# Fitting a nanobody to a Rid family hydrolase

This site on a Rid family hydrolase poses a mixed chemical problem. Glycine-containing loops expose backbone groups that can accept or donate hydrogen bonds, while aromatic and other nonpolar side chains lie close to charged ones. A binder has to cover the oily surfaces without stranding the polar groups beside them.

Target sequence: MTSQLKAIVPAGMEGAGPAYGFAPGRVAGGFLFVAGQIGMDRNGNLGQTVQEQASMALNNLELVLKEAGCTLADVVVLNTFHVGDCTTVNEWFLPLKKDIFPAPYPAWTSMGITSLAIPGVLIEISAIAEMPNMRAG

Starting nanobody: EVQLVESGGGLVQTGGSLRLSCTASGSISIFEVMGWYRQVPGTQYELVAGIWRSGSIKYEDSVKGRFTISRDNAKNTLYLQMNSLKPEDTGMYYCAGIKNIFGFDSWGQGTQVTVSS

A model of the two together, with the target as the first chain:
Amino acid sequence: MTSQLKAIVPAGMEGAGPAYGFAPGRVAGGFLFVAGQIGMDRNGNLGQTVQEQASMALNNLELVLKEAGCTLADVVVLNTFHVGDCTTVNEWFLPLKKDIFPAPYPAWTSMGITSLAIPGVLIEISAIAEMPNMRAG
Amino acid sequence: EVQLVESGGGLVQTGGSLRLSCTASGSISIFEVMGWYRQVPGTQYELVAGIWRSGSIKYEDSVKGRFTISRDNAKNTLYLQMNSLKPEDTGMYYCAGIKNIFGFDSWGQGTQVTVSS
């Protein structure tokens, strides 16, 4: 069975693919690849703190997961990109992340970066999830 | 949230013209890009014509030279002038505005364009 054809696009996100050439999620090879999510609400307002943006980004990740029939427990790879010095980010981010992703935990890569694409964005989170049909057989 | 309403669709003969309008309930200056989309088989939507906040304009190849997108920020309205219409232009046309590439778009309900032979 080919998995090549399905873009995962939550309702209200359909314009970005044709305009910018990307999809919020893509299913291929039994996995869901989730494009980077940021701490922005439905109206385009950024969270006012990095902690608020992180929580919002994770909520947006979950919207894409749910659209594909996945949950946070299906996430096998997690990438987080933190603007600035990330040597202290883990003091608050590790507890947050551990509360959200259950065992056996995603393979996680975290790094500090100079900037993200939109002014004021402090964190971007991407993920790969295993599709439930793949496990059920 | 800004709501978008399309109008101007209808039935027209090959070679004819239509002008689509998209009226917003609020300021369209909030959108980084506004565009006209149509559904295509096997994909979700095709961008027929888009206009960015910068003023940059992009058209799908098959409509270049025949369609013209424009906007009037004072009237909060987006337009698509469709000239030299062909049967393959038939479809449901949607107006959409994107505030940023990470968030939710504003979409209209669509207006039908039917081009007869």

All structures and binding effects here are computed predictions, not laboratory measurements. Numbering runs sequentially along each chain and follows no antibody scheme.

The nanobody meets the site mainly through its third binding loop, CDR3, supported by CDR1, CDR2 and the framework. Each trial edits the best nanobody so far, called the reference, and is compared with it.

## Trial 1

Does the variant with V33->S and N100->Q bind less well than the starting reference?

Prediction: No, it is expected to bind better. In CDR1, V33 rests against target Y20, and serine turns that nonpolar contact into a hydrogen bond. In CDR3, the longer Q100 keeps asparagine's contacts with target M40 and I118. Nearby, binder I101 gains target I118 and binder F102 gains target F22, while framework Y37 and L47 lose target G15 and A19, respectively. The new hydrogen bond may help, but neither edit is tested alone. Both carry forward.

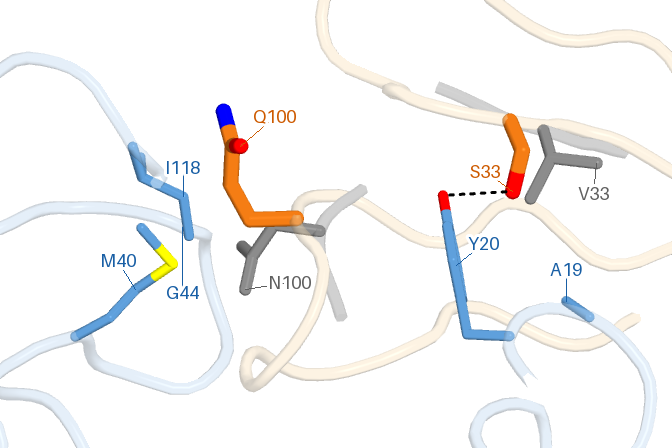
V33->S and N100->Q near target Y20, M40 and I118, with old side chains gray, new ones orange and target residues blue. Throughout, dashed lines are the polar contacts of just the one model drawn; a bond that most other predictions lack is treated as absent in the text.

## Trial 2

What happens to binding with I101->L and D105->Y?

Prediction: It likely drops sharply, and no reliable pose emerges. In the reference CDR3, I101 touches target Y20, F22 and I118, while D105 hydrogen-bonds to the backbone of target G12, E14 and G15. Tyrosine may be too bulky for that loop, although leucine's different branching could also matter. The reference stays.

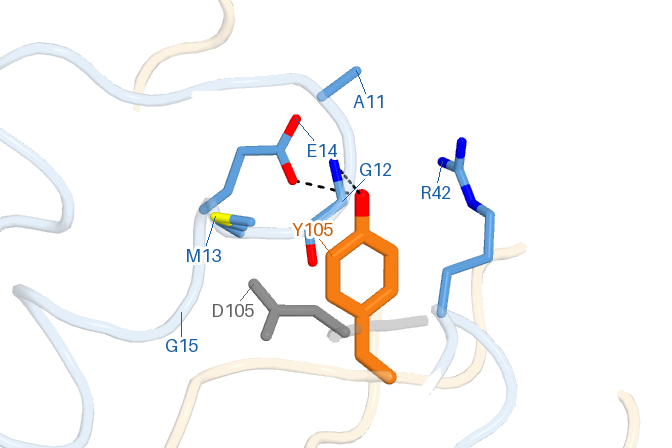
D105->Y beside target residues A11 through G15 and R42.

## Trial 3

Do I101->T and D105->V reduce affinity for the target?

Prediction: Yes, predicted affinity falls greatly, with no dependable placement of the binder. Threonine brings a hydroxyl to a position that faced nonpolar side chains. Valine is compact, but its side chain cannot hydrogen-bond to the target loop as aspartate can. Either edit could be responsible, and neither is kept.

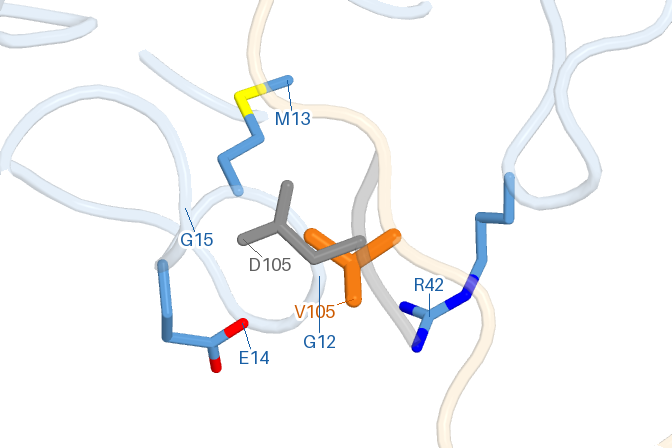
D105->V beside target G12, M13, E14 and G15.

## Trial 4

Does the variant with I101->L and D105->S bind less well than the reference?

Prediction: Yes, modelled binding is far weaker and the pose is uncertain. Serine is small and polar, and it removes the negative charge that binder D105 holds near target E14. Any relief from that repulsion apparently fails to offset losing aspartate, reshaping binder position 101, or both.

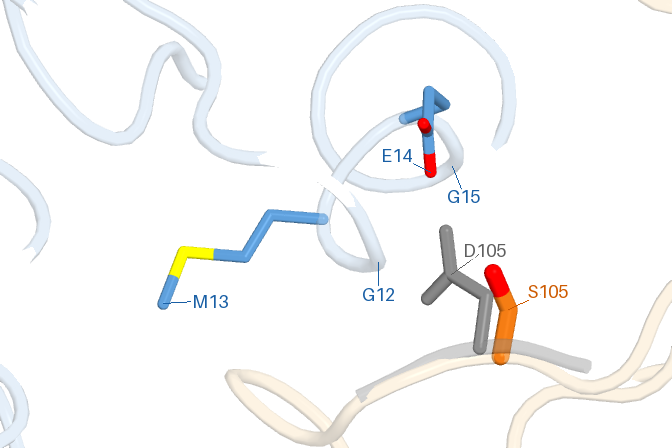
D105->S with target residues G12 through G15.

## Trial 5

What happens to binding with S33->E, I98->V and I101->T?

Prediction: It likely falls steeply, leaving the new contacts unresolved. A long, charged glutamate replaces the serine that bonds to target Y20. The CDR3 residues I98 and I101 also touch that tyrosine, and both lose nonpolar bulk. Together the edits may undo the fit around its ring.

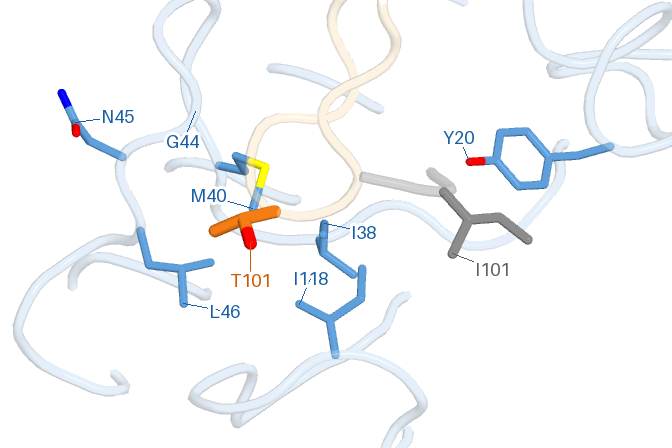
I101->T, overlaid on the earlier pose, near target Y20, M40 and I118.

## Trial 6

Does F102->G reduce affinity for the target?

Prediction: Yes, computed affinity goes down. The binder's F102 ring lies against target F22 and I38, whereas glycine only grazes target F22 and Q37. Binder E1 also loses a hydrogen bond to target N43. Removing the ring probably leaves empty space and loosens CDR3, and the edit is dropped.

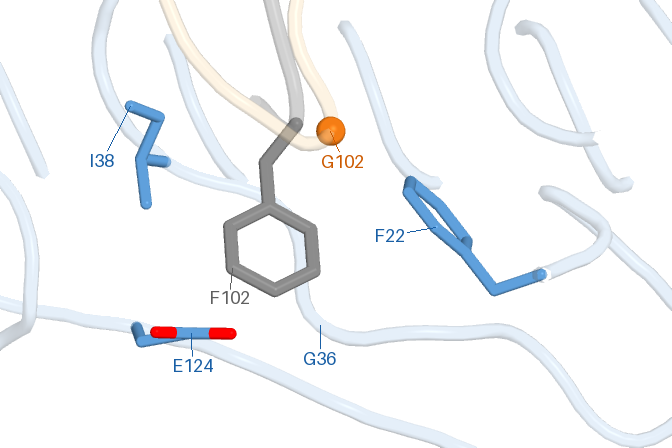
F102->G among target F22, G36, I38 and E124.

## Trial 7

Does the variant with I101->F and F104->N bind less well than the reference?

Prediction: Yes, it is predicted to bind far less well, without a settled pose. Binder F104 sits among target G12, M13, D41, R42, N60 and L63, a surface that a small polar asparagine is unlikely to cover. A ring at binder position 101 might also crowd target Y20 and F22.

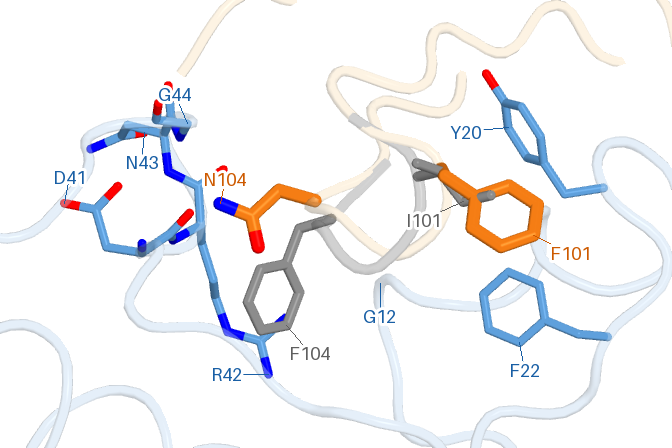
I101->F and F104->N, overlaid on the earlier pose, near target G12, Y20, F22 and R42.

## Trial 8

What happens to binding with K99->W?

Prediction: It likely rises a great deal. In CDR3, K99 hydrogen-bonds to the backbone of target R42 and leans on target N43 and G44. Tryptophan gives up the bond but keeps those neighbours. Glycine leaves the backbone exposed, so a broad, rigid ring may cover it better than a flexible lysine, though the contacts alone do not explain so large a gain. This variant becomes the reference.

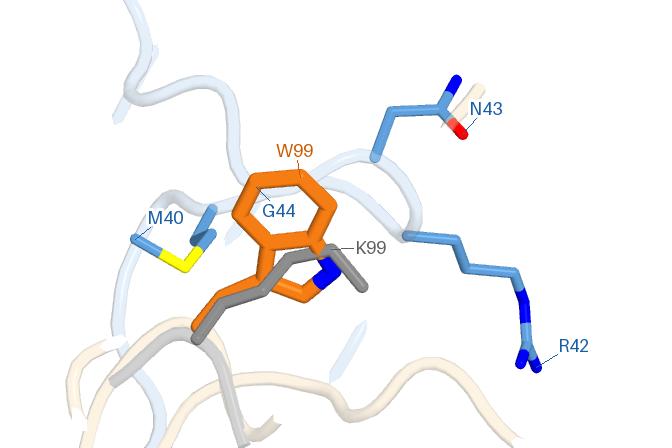
K99->W beside target M40, R42, N43 and G44.

## Trial 9

Do W99->L and F102->L reduce affinity for the target?

Prediction: Yes, expected affinity declines. Binder L99 still meets target N43 and G44, and binder L102 reaches target I38 and I118 as well as F22. Touching more residues therefore need not mean a better fit. A flat ring may suit one or both positions better than leucine.

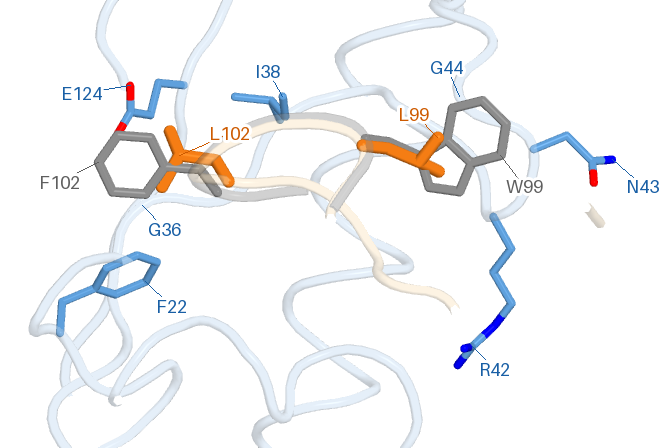
W99->L and F102->L near target F22, I38, N43 and G44.

## Trial 10

Does the F102->H variant bind less well than the reference?

Prediction: No, it is modelled to bind about as well. Histidine preserves the ring contact with target F22, adds contact with target G36 and hydrogen-bonds to its backbone. The cost of taking a polar ring out of water may cancel that benefit. The reference keeps F102.

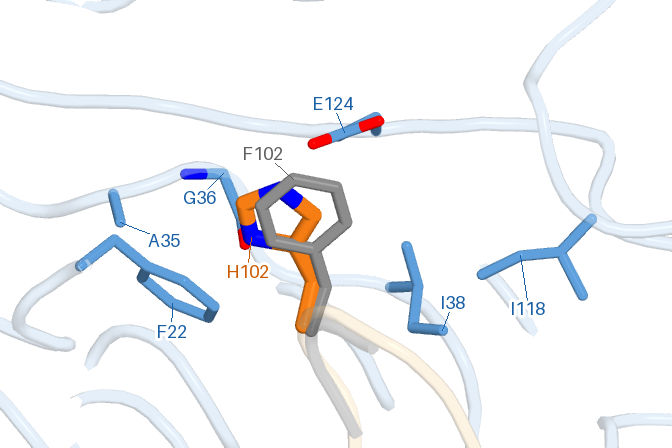
F102->H among target F22, G36, I38 and E124.

## Trial 11

What happens to binding with F104->Y and D105->N?

Prediction: It likely weakens greatly, and the binder cannot be placed reliably. Both edits look conservative. However, tyrosine adds a hydroxyl that may lack a partner in the pocket lined by target M13, M40 and L63. Asparagine swaps an acceptor oxygen for a donor group, which may suit the backbone of target E14 and G15 poorly.

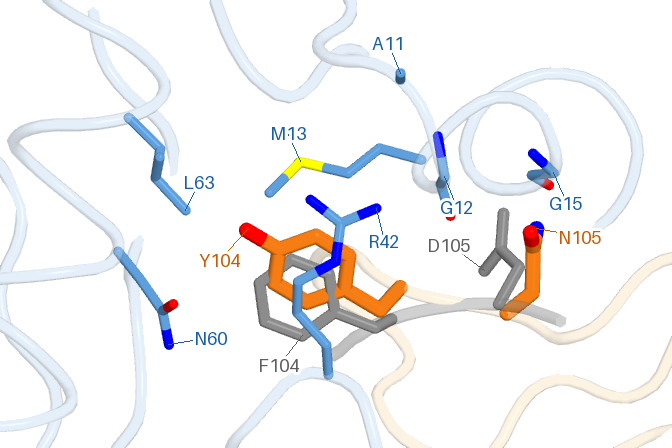
F104->Y and D105->N near target G12, M13, G15 and L63.

## Trial 12

Do W99->T, Q100->I and F102->K reduce affinity for the target?

Prediction: Yes, the predicted loss is large. Binder T99 retains target G44 but loses N43, while binder I100 keeps target M40 and I118. Binder K102 stays against target F22 and gains a salt bridge to target E124. That charge pair apparently cannot repay the combined changes, which remove both aromatic side chains.

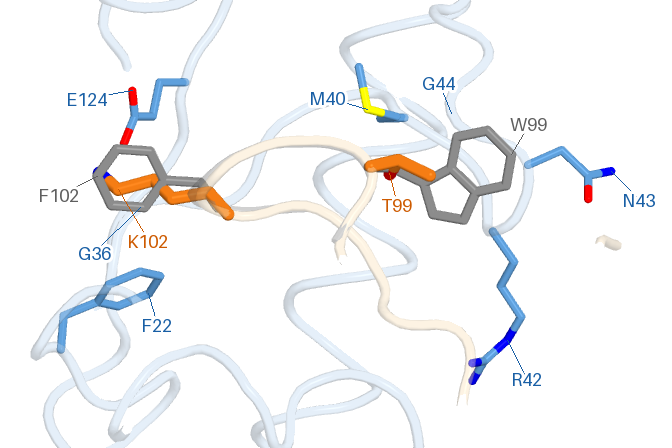
W99->T and F102->K near target F22, N43, G44 and E124.

## Trial 13

Does the variant with E32->K and F102->L bind less well than the reference?

Prediction: Yes, computed binding is much poorer, with no trustworthy pose. In CDR1, E32 only brushes target Y20, while binder F102 rests on target F22. Leucine at 102 is compatible with a defined pose in trial 9, so the charge reversal may contribute, but the contacts do not show how.

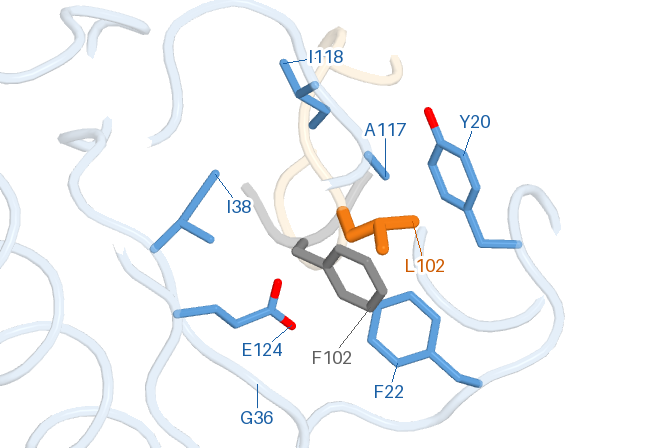
F102->L among target Y20, F22, I38 and I118.

## Trial 14

What happens to binding with W99->L, F102->L and F104->S?

Prediction: It likely drops a long way. The leucines of trial 9 now come with a serine in place of binder F104, and the pose becomes unclear. This suggests that filling the pocket around target M13, M40 and L63 helps anchor CDR3.

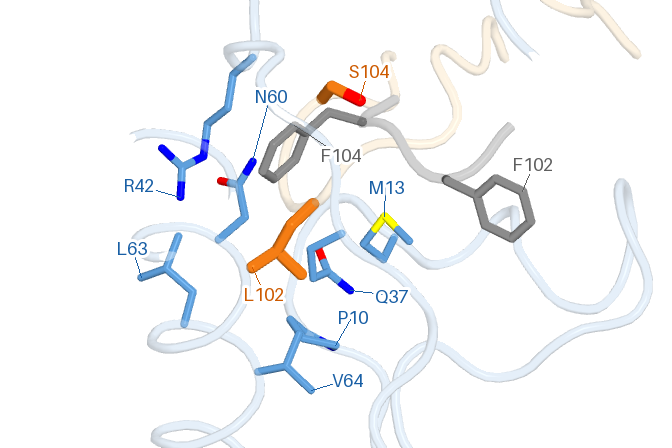
F102->L and F104->S near target M13, Q37, N60 and L63.

## Trial 15

Do G103->P, F104->L and D105->N reduce affinity for the target?

Prediction: Yes, modelled affinity falls heavily, and no clear arrangement emerges. Binder G103 lightly touches target G12, M13, I38 and M40, and proline restricts the backbone there. The neighbouring edits remove the pocket-filling ring and alter the hydrogen-bonding aspartate, so the causes cannot be separated.

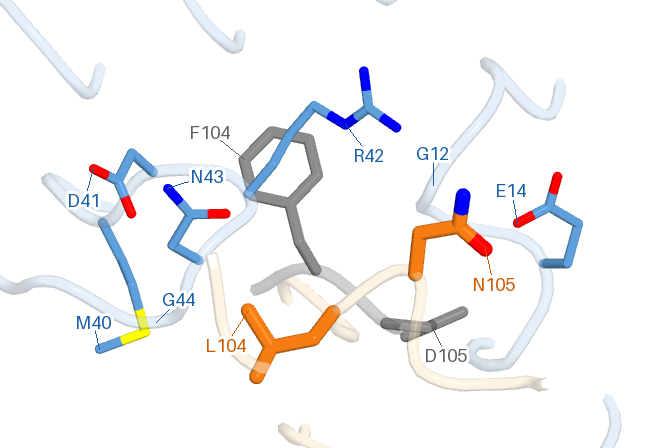
F104->L and D105->N near target G12, E14, M40 and R42.

## Trial 16

Does the I98->A variant bind less well than the reference?

Prediction: Yes, it is expected to bind far less well, and its position on the target is uncertain. Binder I98 spans target G15 and Y20, a gap that alanine's methyl group probably cannot fill. As the only edit, it points directly to the value of bulk here.

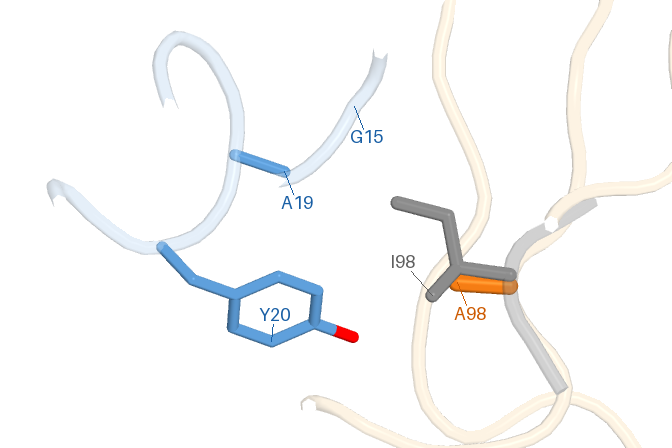
I98->A beside target G15, A19 and Y20.

## Trial 17

What happens to binding with R53->S, F102->H and F104->W?

Prediction: It likely goes up. Binder W104 keeps phenylalanine's pocket contacts and adds a hydrogen bond to the backbone of target M40. Binder H102 again touches target F22 and bonds to the G36 backbone. In CDR2, neither R53 nor S53 holds a steady target contact. Since histidine alone makes little difference, tryptophan is a plausible contributor, but its effect is not isolated. All three edits are kept.

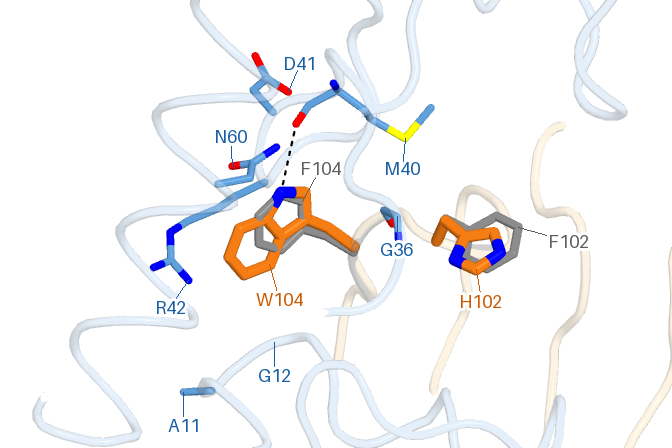
F102->H and F104->W near target G12, G36, M40 and N60.

## The resulting design

The best design comes from trial 17 and carries V33->S, R53->S, K99->W, N100->Q, F102->H and F104->W. It is predicted to bind far better than the starting nanobody, with a confidently modelled interface.

Final sequence: EVQLVESGGGLVQTGGSLRLSCTASGSISIFESMGWYRQVPGTQYELVAGIWSSGSIKYEDSVKGRFTISRDNAKNTLYLQMNSLKPEDTGMYYCAGIWQIHGWDSWGQGTQVTVSS

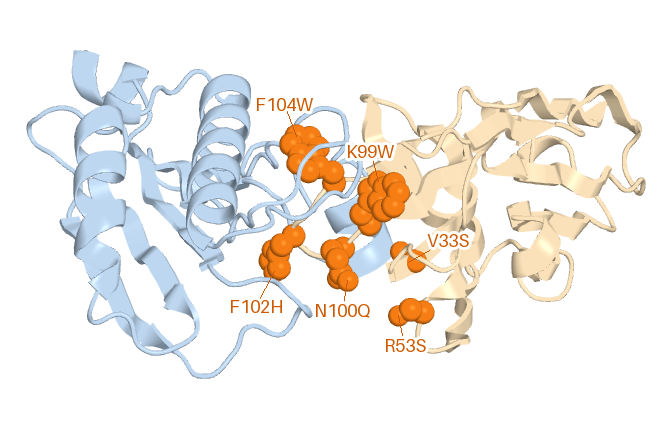
The whole complex, with the target pale blue, the binder pale orange and side chains that differ from the start as orange spheres.

## What this target wants

The predictions favor a CDR3 that combines broad rings with hydrogen bonds to the target backbone. Tryptophan at binder position 99, against target N43 and G44, gives the clearest gain. Binder position 104 suits phenylalanine or tryptophan in the pocket by target M13 and L63, and position 102 suits phenylalanine or histidine against target F22.

Around target Y20, the favored binder residues are a small hydrogen-bonding S33 and the nonpolar I98 and I101, with Q100 nearby against target M40 and I118. Binder D105 appears worth keeping despite the like charge on target E14, although it and I101 are only ever changed alongside other residues.

The predictions argue against shrinking binder I98, stripping rings from CDR3, or giving up close packing for a salt bridge.